Nanobody variants against V-type ATP synthase subunit F

The site on this clostridial V-type ATP synthase subunit F posed a problem of mixed chemistry. Its helices and adjoining loop placed leucine, valine and proline side chains among acidic and basic ones, so a binder had to cover nonpolar surface while accommodating charges of both signs.

Target sequence: MNRVAVIGDRDSVMGFRALGMESMEATSRTDILACLERVVGEGYAVVFITEPAAALVMDKIAELRPLRLPAVVPIPSTHGSLGIGMEQVKETVKKAVGIDILGFDS

Starting nanobody sequence: EVQLVESGGGLVQPGGSLTLSCAASGSTLLRYIMAWYRQAPGKKRELVAEIRLSGDAKYMDSVKGRFTISRDNAKNSVYLQMNSLRAEDTAVYYCAARSLFHLSDDYSHWGQGTLVTVSS

Here is the predicted structure of the unmutated complex.
């Protein structure tokens, strides 16, 4: 019930396996849609999605907004223009994982 | 995959009302756009109403204002409220689902159908 996934390009999602999270590499609309179908169908609590991946499926993310779960949270990719390192992305995700440990609100 | 079972069909007089139910099992309806279709004897199956996850609905012209599609995602069910029924509404009504996440708009999951007969 408190499952968390990360969807995006290989480089952006690869480090999250070290955090014990389900990393789902997907860069095409078709592959990203398959990942979203899985996370909705299997009742994930939170799905993080890199901004480039989210851009390819914004229409479907909008369709999911009425759902209480999953929470769909965009994150920067490691190839973003911001100069933010993978460590800052990992910190954002670690805080979200901490929400799961404390029992995500029913 | 999702299995769909319709209920609530029957015989009703013109001007009457009927509520059809579609219960889903095997998968959550949260990943599907849902619809009701109908097929009268000797006629092609036609889309009656479609409902998105948001609750946004579309209707064929001849049923607008008379029929209401709804979904209850917590009960994994879809409904069709049919009011002001007419003889031409007589048909087998089918519950159908298509994936929100597939590129094709084709409905790929269907119930067995429930018969609605509108007759004096």
């Amino acid at each position: 019930m408190n499952r968390v996934a990360v969807i995006g390009d290989r480089d952006s999602v690869m480090g999250f396996r070290a955090l014990g999270m389900e990393s789902m590499e997907a860069t095409s609309r078709t592959d990203i849609l398959a990942c979203l179908e899985r996370v909705v169908g299997e009742g994930y609590a939170v799905v993080f999605i890199t901004e480039p991946a989210a851009a390819l499926v914004m229409d479907k993310i909008a369709e999911l907004r009425p759902l209480r779960l999953p929470a769909v949270v965009p994150i920067p990719s490691t190839h973003g223009s911001l100069g933010i390192g993978m460590e800052q992305v990992k910190e954002t995700v670690k805080k979200a994982v901490g929400i799961d440990i404390l029992g995500f609100d029913s | 995959e999702v299995q769909l079972v319709e209920s609530g069909g029957g015989l009703v007089q013109p001007g009457g009302s009927l509520t059809l139910s579609c219960a889903a099992s095997g998968s959550t309806l949260l990943r599907y756009i849902m619809a009701w279709y109908r097929q009268a004897p000797g006629k092609k199956r036609e889309l009656v109403a479609e409902i998105r996850l948001s609750g946004d609905a579309k209707y064929m012209d001849s049923v607008k204002g008379r029929f209401t599609i709804s979904r209850d995602n917590a009960k994994n069910s879809v409904y069709l409220q049919m009011n002001s029924l007419r003889a031409e509404d007589t048909a087998v009504y089918y519950c159908a689902a298509r994936s929100l996440f597939h590129l094709s708009d084709d409905y790929s999951h269907w119930g067995q159908g429930t018969l609605v007969t509108v007759s004096s």

All structures and outcomes described here were model predictions, and none was tested by experiment. Residues were numbered sequentially along each chain, without an antibody numbering scheme. Each mutant was made from, and compared with, the working design, meaning the best variant up to that point.

The first mutant had isoleucine in place of Arg31, in the nanobody's CDR1, where arginine had rested against the target's Glu37 and Gly41. It was predicted to bind far better and became the working design. Ile31 lay against Glu37 and Val40. The arginine had formed no salt bridge with the glutamate, so a compact hydrophobic side chain that reached the valine probably made better use of the space.

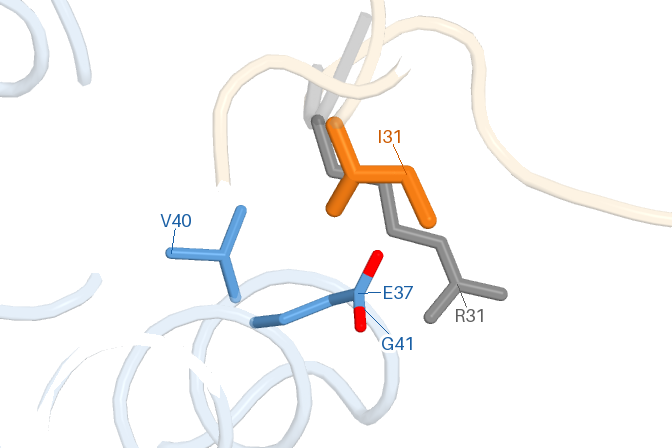
Isoleucine in place of Arg31 near target Glu37, Val40 and Gly41, with the old side chain gray, the new one orange and target residues blue. The close-ups each come from a single predicted structure, whose polar contacts are dashed; the text follows the consensus of the predictions, so the two can differ.

In CDR3, glutamate was put in place of Leu100, which had touched the target's Lys60 and Glu63 and made a backbone hydrogen bond to Lys60. Predicted binding was far worse, and leucine stayed. The mutant could not be placed reliably on the target. Trading nonpolar packing for a charge, particularly a negative one near Glu63, may have been the cause.

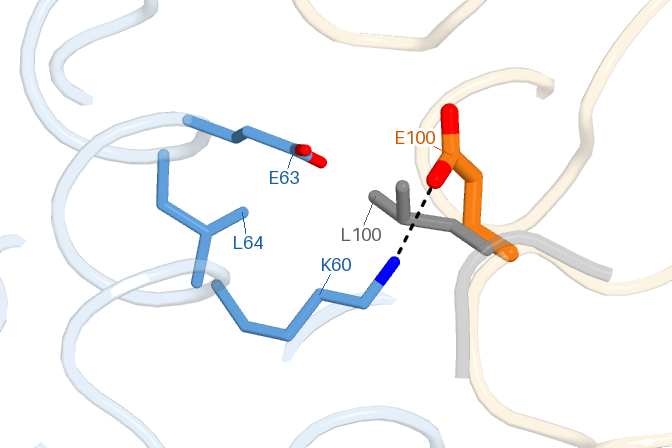
Glutamate in place of Leu100, with target Lys60, Glu63 and Leu64.

Next came arginine in place of Ser99, a CDR3 residue hydrogen-bonded to the target's Glu37. This mutant was predicted to bind better, and the change was carried forward. Arg99 formed a salt bridge with Glu37, which plausibly held the carboxylate more firmly than a neutral hydroxyl had. Nearby, packing against target Lys60 passed from the nanobody's Leu100 to its Phe101.

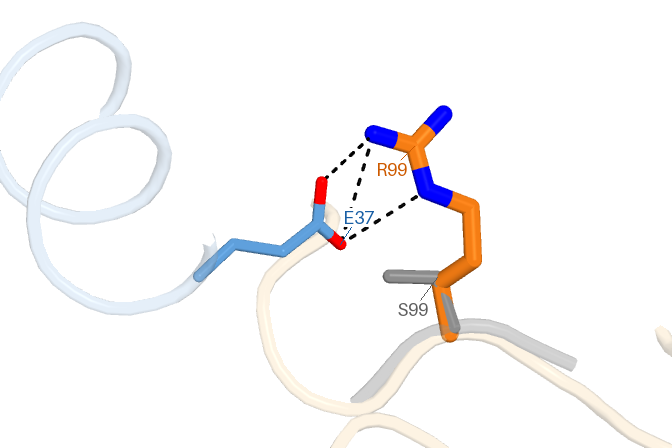
Arginine in place of Ser99, with target Glu37.

Isoleucine in place of Leu30 altered a CDR1 residue that only grazed the target's Val40 and Leu67. The prediction was for worse binding, so leucine was retained. Ile30 brushed Val40 and Gly41, and the nanobody's Thr28 lost its contact with Gly41. Branching closer to the backbone may have shifted CDR1, at a cost that gains elsewhere, including a salt bridge from nanobody Asp105 to target Lys60, did not offset.

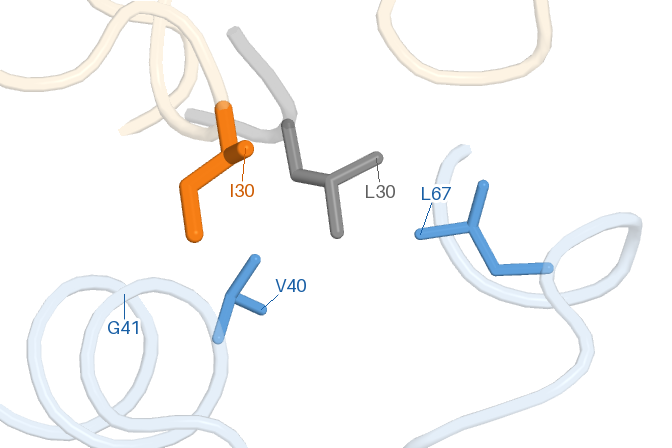
Isoleucine in place of Leu30, with target Val40, Gly41 and Leu67.

Histidine was then tried in place of Arg99, the CDR3 salt-bridge partner of target Glu37. The mutant was predicted to bind worse and was set aside. His99 lay against Glu37 and hydrogen-bonded to it, but the salt bridge was gone. Histidine is mostly uncharged at neutral pH, so this result, like the comparison with serine, suggested that a positive charge mattered here.

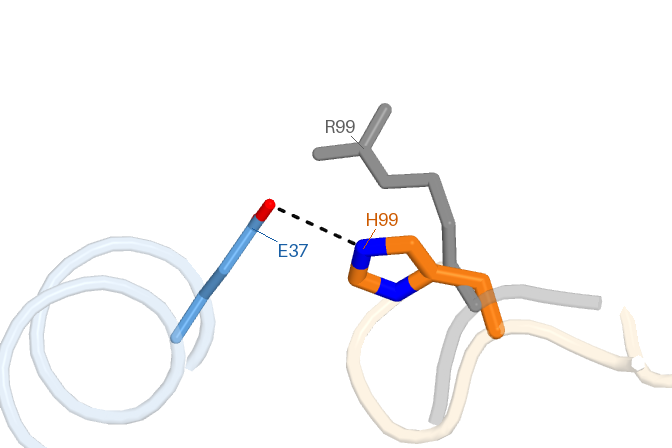
Histidine in place of Arg99, with target Glu37.

In CDR2, tyrosine went in place of Leu53, which had leaned on Leu67 in the target's loop. Modelled binding became far worse, and the change was dropped. No dependable bound arrangement emerged, leaving no new contacts to interpret. Possibly the larger, more rigid ring could not fit where the leucines had met.

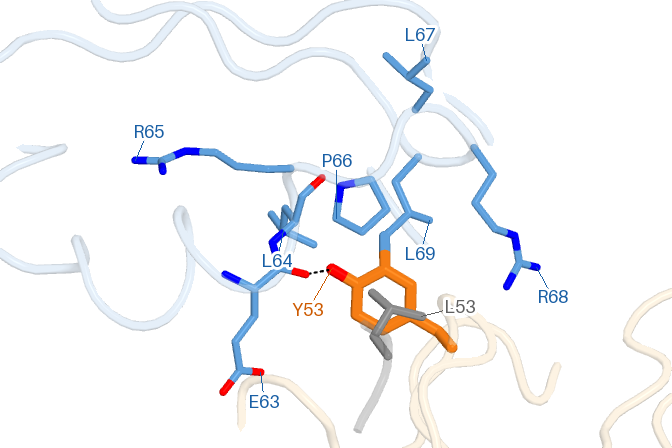
Tyrosine in place of Leu53, with the target stretch from Glu63 to Leu69.

Glutamate in place of Leu100 was tried again, now with Arg99 beside it in CDR3. Here the leucine had touched target Glu63 and kept its backbone hydrogen bond to Lys60. The mutant was predicted to bind far worse and was rejected. Its position on the target was again uncertain, and the neighbouring positive charge apparently did not make an acid acceptable.

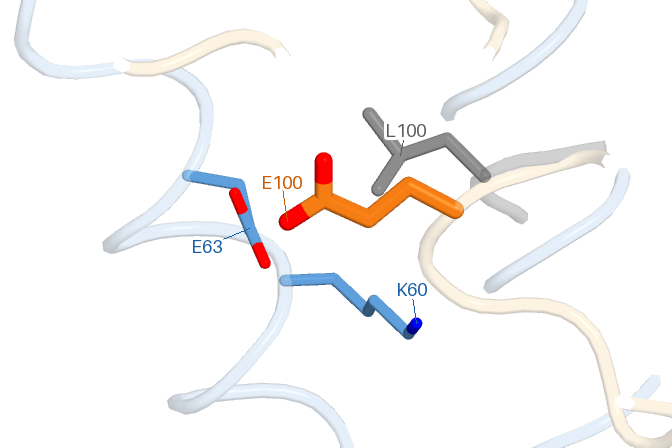
Glutamate in place of Leu100, laid onto the earlier design's pose, with target Lys60 and Glu63.

Another mutant carried arginine in place of Phe101. This CDR3 ring had sat among the target's Leu33, Leu36, Glu37, Val40, Lys60 and Leu64. Far worse binding was predicted, and phenylalanine remained. The model gave no trustworthy complex, probably because a charged group is costly to bury among mostly hydrophobic side chains.

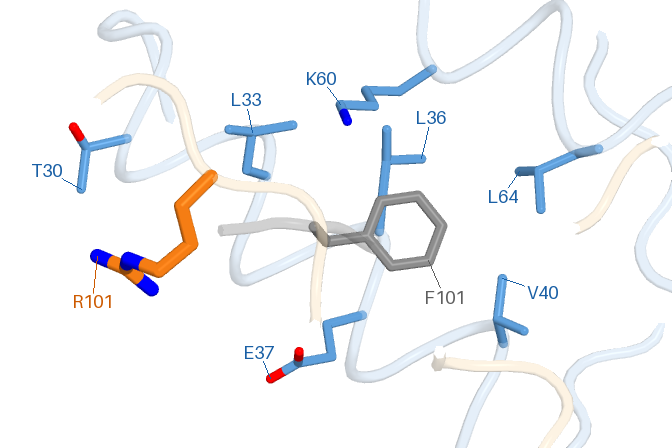
Arginine in place of Phe101, laid onto the earlier design's pose, with target residues including Leu33, Leu36, Val40 and Leu64.

Valine in place of Phe101 put a small aliphatic side chain where the ring had met that same helical surface. It too was predicted to bind far worse and was not kept. Again the nanobody had no well-defined placement. Hydrophobic character alone seemed insufficient, as valine was presumably too short to fill the space occupied by the ring.

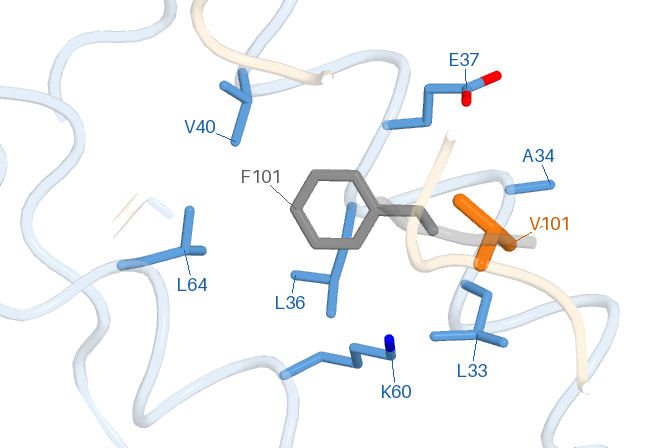
Valine in place of Phe101, laid onto the earlier design's pose, with target residues including Leu33, Leu36, Val40 and Leu64.

Further along CDR3, aspartate was put in place of Leu103, which had lain against the target's Arg29. The mutant was predicted to bind better and took over as the working design. Asp103 preserved that contact and added a salt bridge to Arg29. The gain most likely came from giving the arginine a complementary charge, which leucine could not supply.

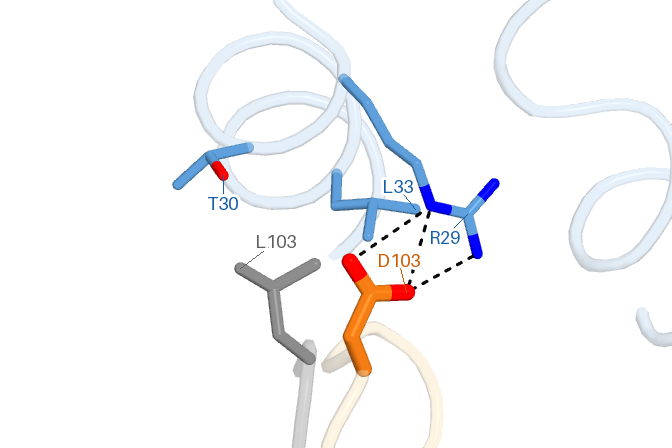
Aspartate in place of Leu103, with target Arg29, Thr30 and Leu33.

Tyrosine was tried in place of Leu100, which still touched target Glu63 and made its backbone hydrogen bond to Lys60. Predicted binding was about the same, so the working design stood. Tyr100 kept that bond, added one to the backbone of Lys60 and rested against both target residues. The nanobody's CDR2 gained backbone hydrogen bonds to Glu63, while its Leu53 and Asp103 lost their packing on target Leu67 and Arg29, respectively. A large uncharged residue seemed acceptable, with gains and losses perhaps cancelling.

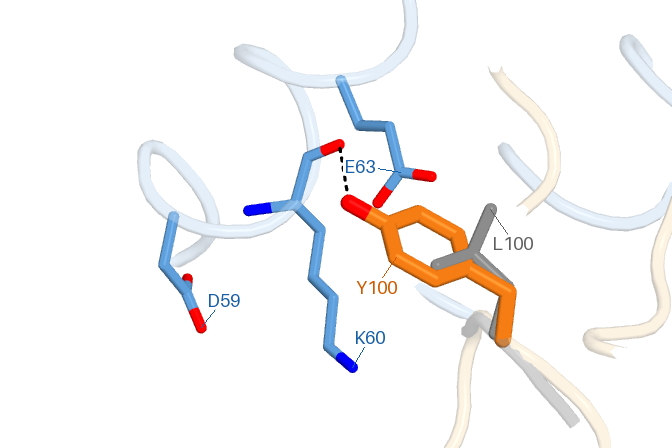
Tyrosine in place of Leu100, with target Asp59, Lys60 and Glu63.

Lysine in place of Leu100 brought a positive charge to the same spot beside target Lys60 and Glu63. This mutant was predicted to bind far worse, and leucine was kept. Lys100 retained the backbone hydrogen bond and formed a salt bridge with Glu63 but did not pack against it, and nanobody Asp103 lost its packing on target Arg29. Taken with the glutamate and tyrosine results, this suggested that the position needed uncharged bulk, and that an ion pair did not repay the cost of removing water from a charge.

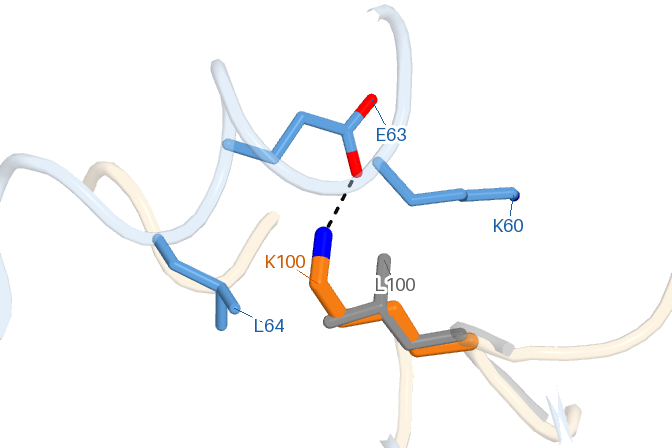
Lysine in place of Leu100, with target Lys60, Glu63 and Leu64.

Back in CDR2, histidine went in place of Arg52, which had formed a salt bridge with the target's Glu63. Binding was computed to be far worse, and the change was discarded. His52 touched Glu63 and hydrogen-bonded to its backbone, while nanobody Thr28 lost contact with target Gly41. Loss of the charge pair was the likeliest explanation.

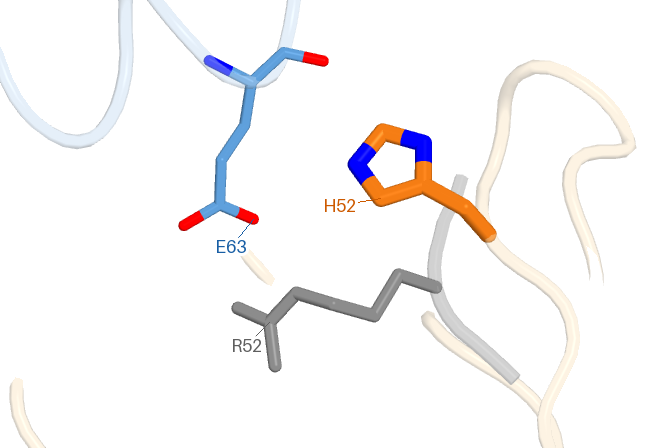
Histidine in place of Arg52, with target Glu63.

Asparagine in place of Arg52 exchanged the same partner of target Glu63 for a short, neutral amide. The mutant was likewise predicted to bind far worse, so arginine stayed. Asn52 made no lasting contact with the target. As in the histidine mutant, nanobody Ser54 settled against target Pro66 without making up the loss. Both results pointed to a need for arginine's charge and reach.

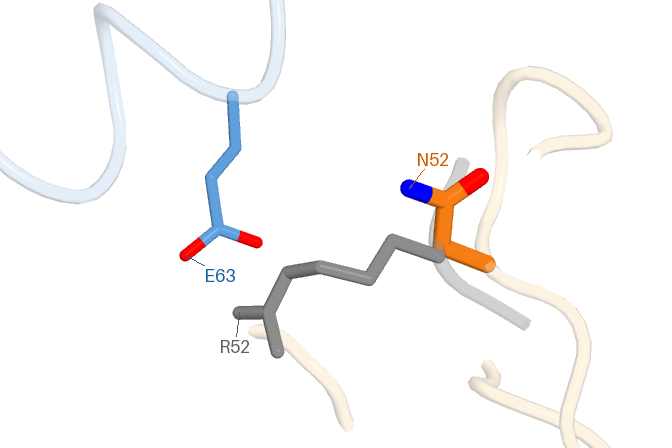
Asparagine in place of Arg52, with target Glu63.

Aspartate was put in place of Ser54, a CDR2 residue in only glancing contact with the target's Pro66. The prediction was essentially unchanged, and serine was retained. Asp54 sat more fully against Pro66, but a carboxylate beside a proline ring, with no charged partner, probably had little to add.

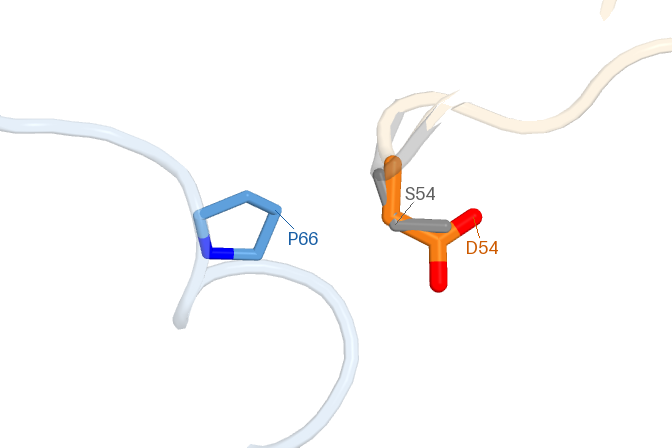
Aspartate in place of Ser54, with target Pro66.

Threonine in place of Asp105 changed a CDR3 residue that had no persistent contact with the target. The mutant was predicted to bind about as well as the working design and was not adopted. Thr105 also made no stable contact, consistent with a position outside the main interface. Nanobody Asp103 lost its packing against target Arg29 at no evident cost.

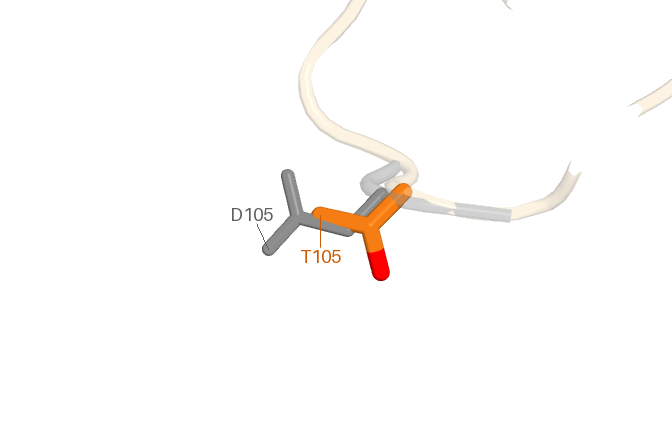
Threonine in place of Asp105, with no target residue near enough to be drawn.

The best design of the series combined isoleucine in place of Arg31, arginine in place of Ser99 and aspartate in place of Leu103. It was predicted to bind far better than the starting nanobody, and its interface was modelled with confidence.

Final nanobody sequence: EVQLVESGGGLVQPGGSLTLSCAASGSTLLIYIMAWYRQAPGKKRELVAEIRLSGDAKYMDSVKGRFTISRDNAKNSVYLQMNSLRAEDTAVYYCAARRLFHDSDDYSHWGQGTLVTVSS

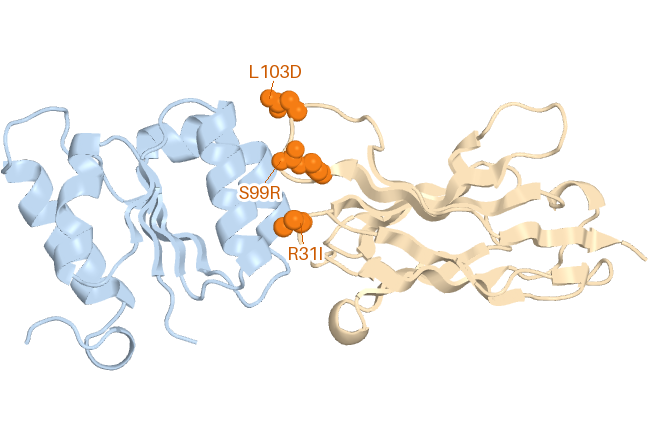
The whole final complex, with the target pale blue, the nanobody pale orange and the side chains that differ from the start as orange spheres.

Overall, the predictions favored a hydrophobic centre with complementary charges around it. On the nanobody, the centre called for a large nonpolar ring at position 101, against the target's Leu33, Leu36, Val40 and Leu64. It was supported by a compact hydrophobic residue at 31, against target Val40, and by leucine at 53, against target Leu67. The preferred charges were the nanobody's Arg52, Arg99 and Asp103, paired respectively with the target's Glu63, Glu37 and Arg29. Nanobody position 100 suited an uncharged side chain, either leucine or tyrosine, while positions 54 and 105 were indifferent to the changes tried.

The predictions argued against either charge at nanobody position 100, a small or charged residue at 101, tyrosine at 53, isoleucine at 30, and neutral replacements for the arginines at 52 and 99. Salt bridges appeared to help where they strengthened an existing contact, but not where they came at the expense of nonpolar packing.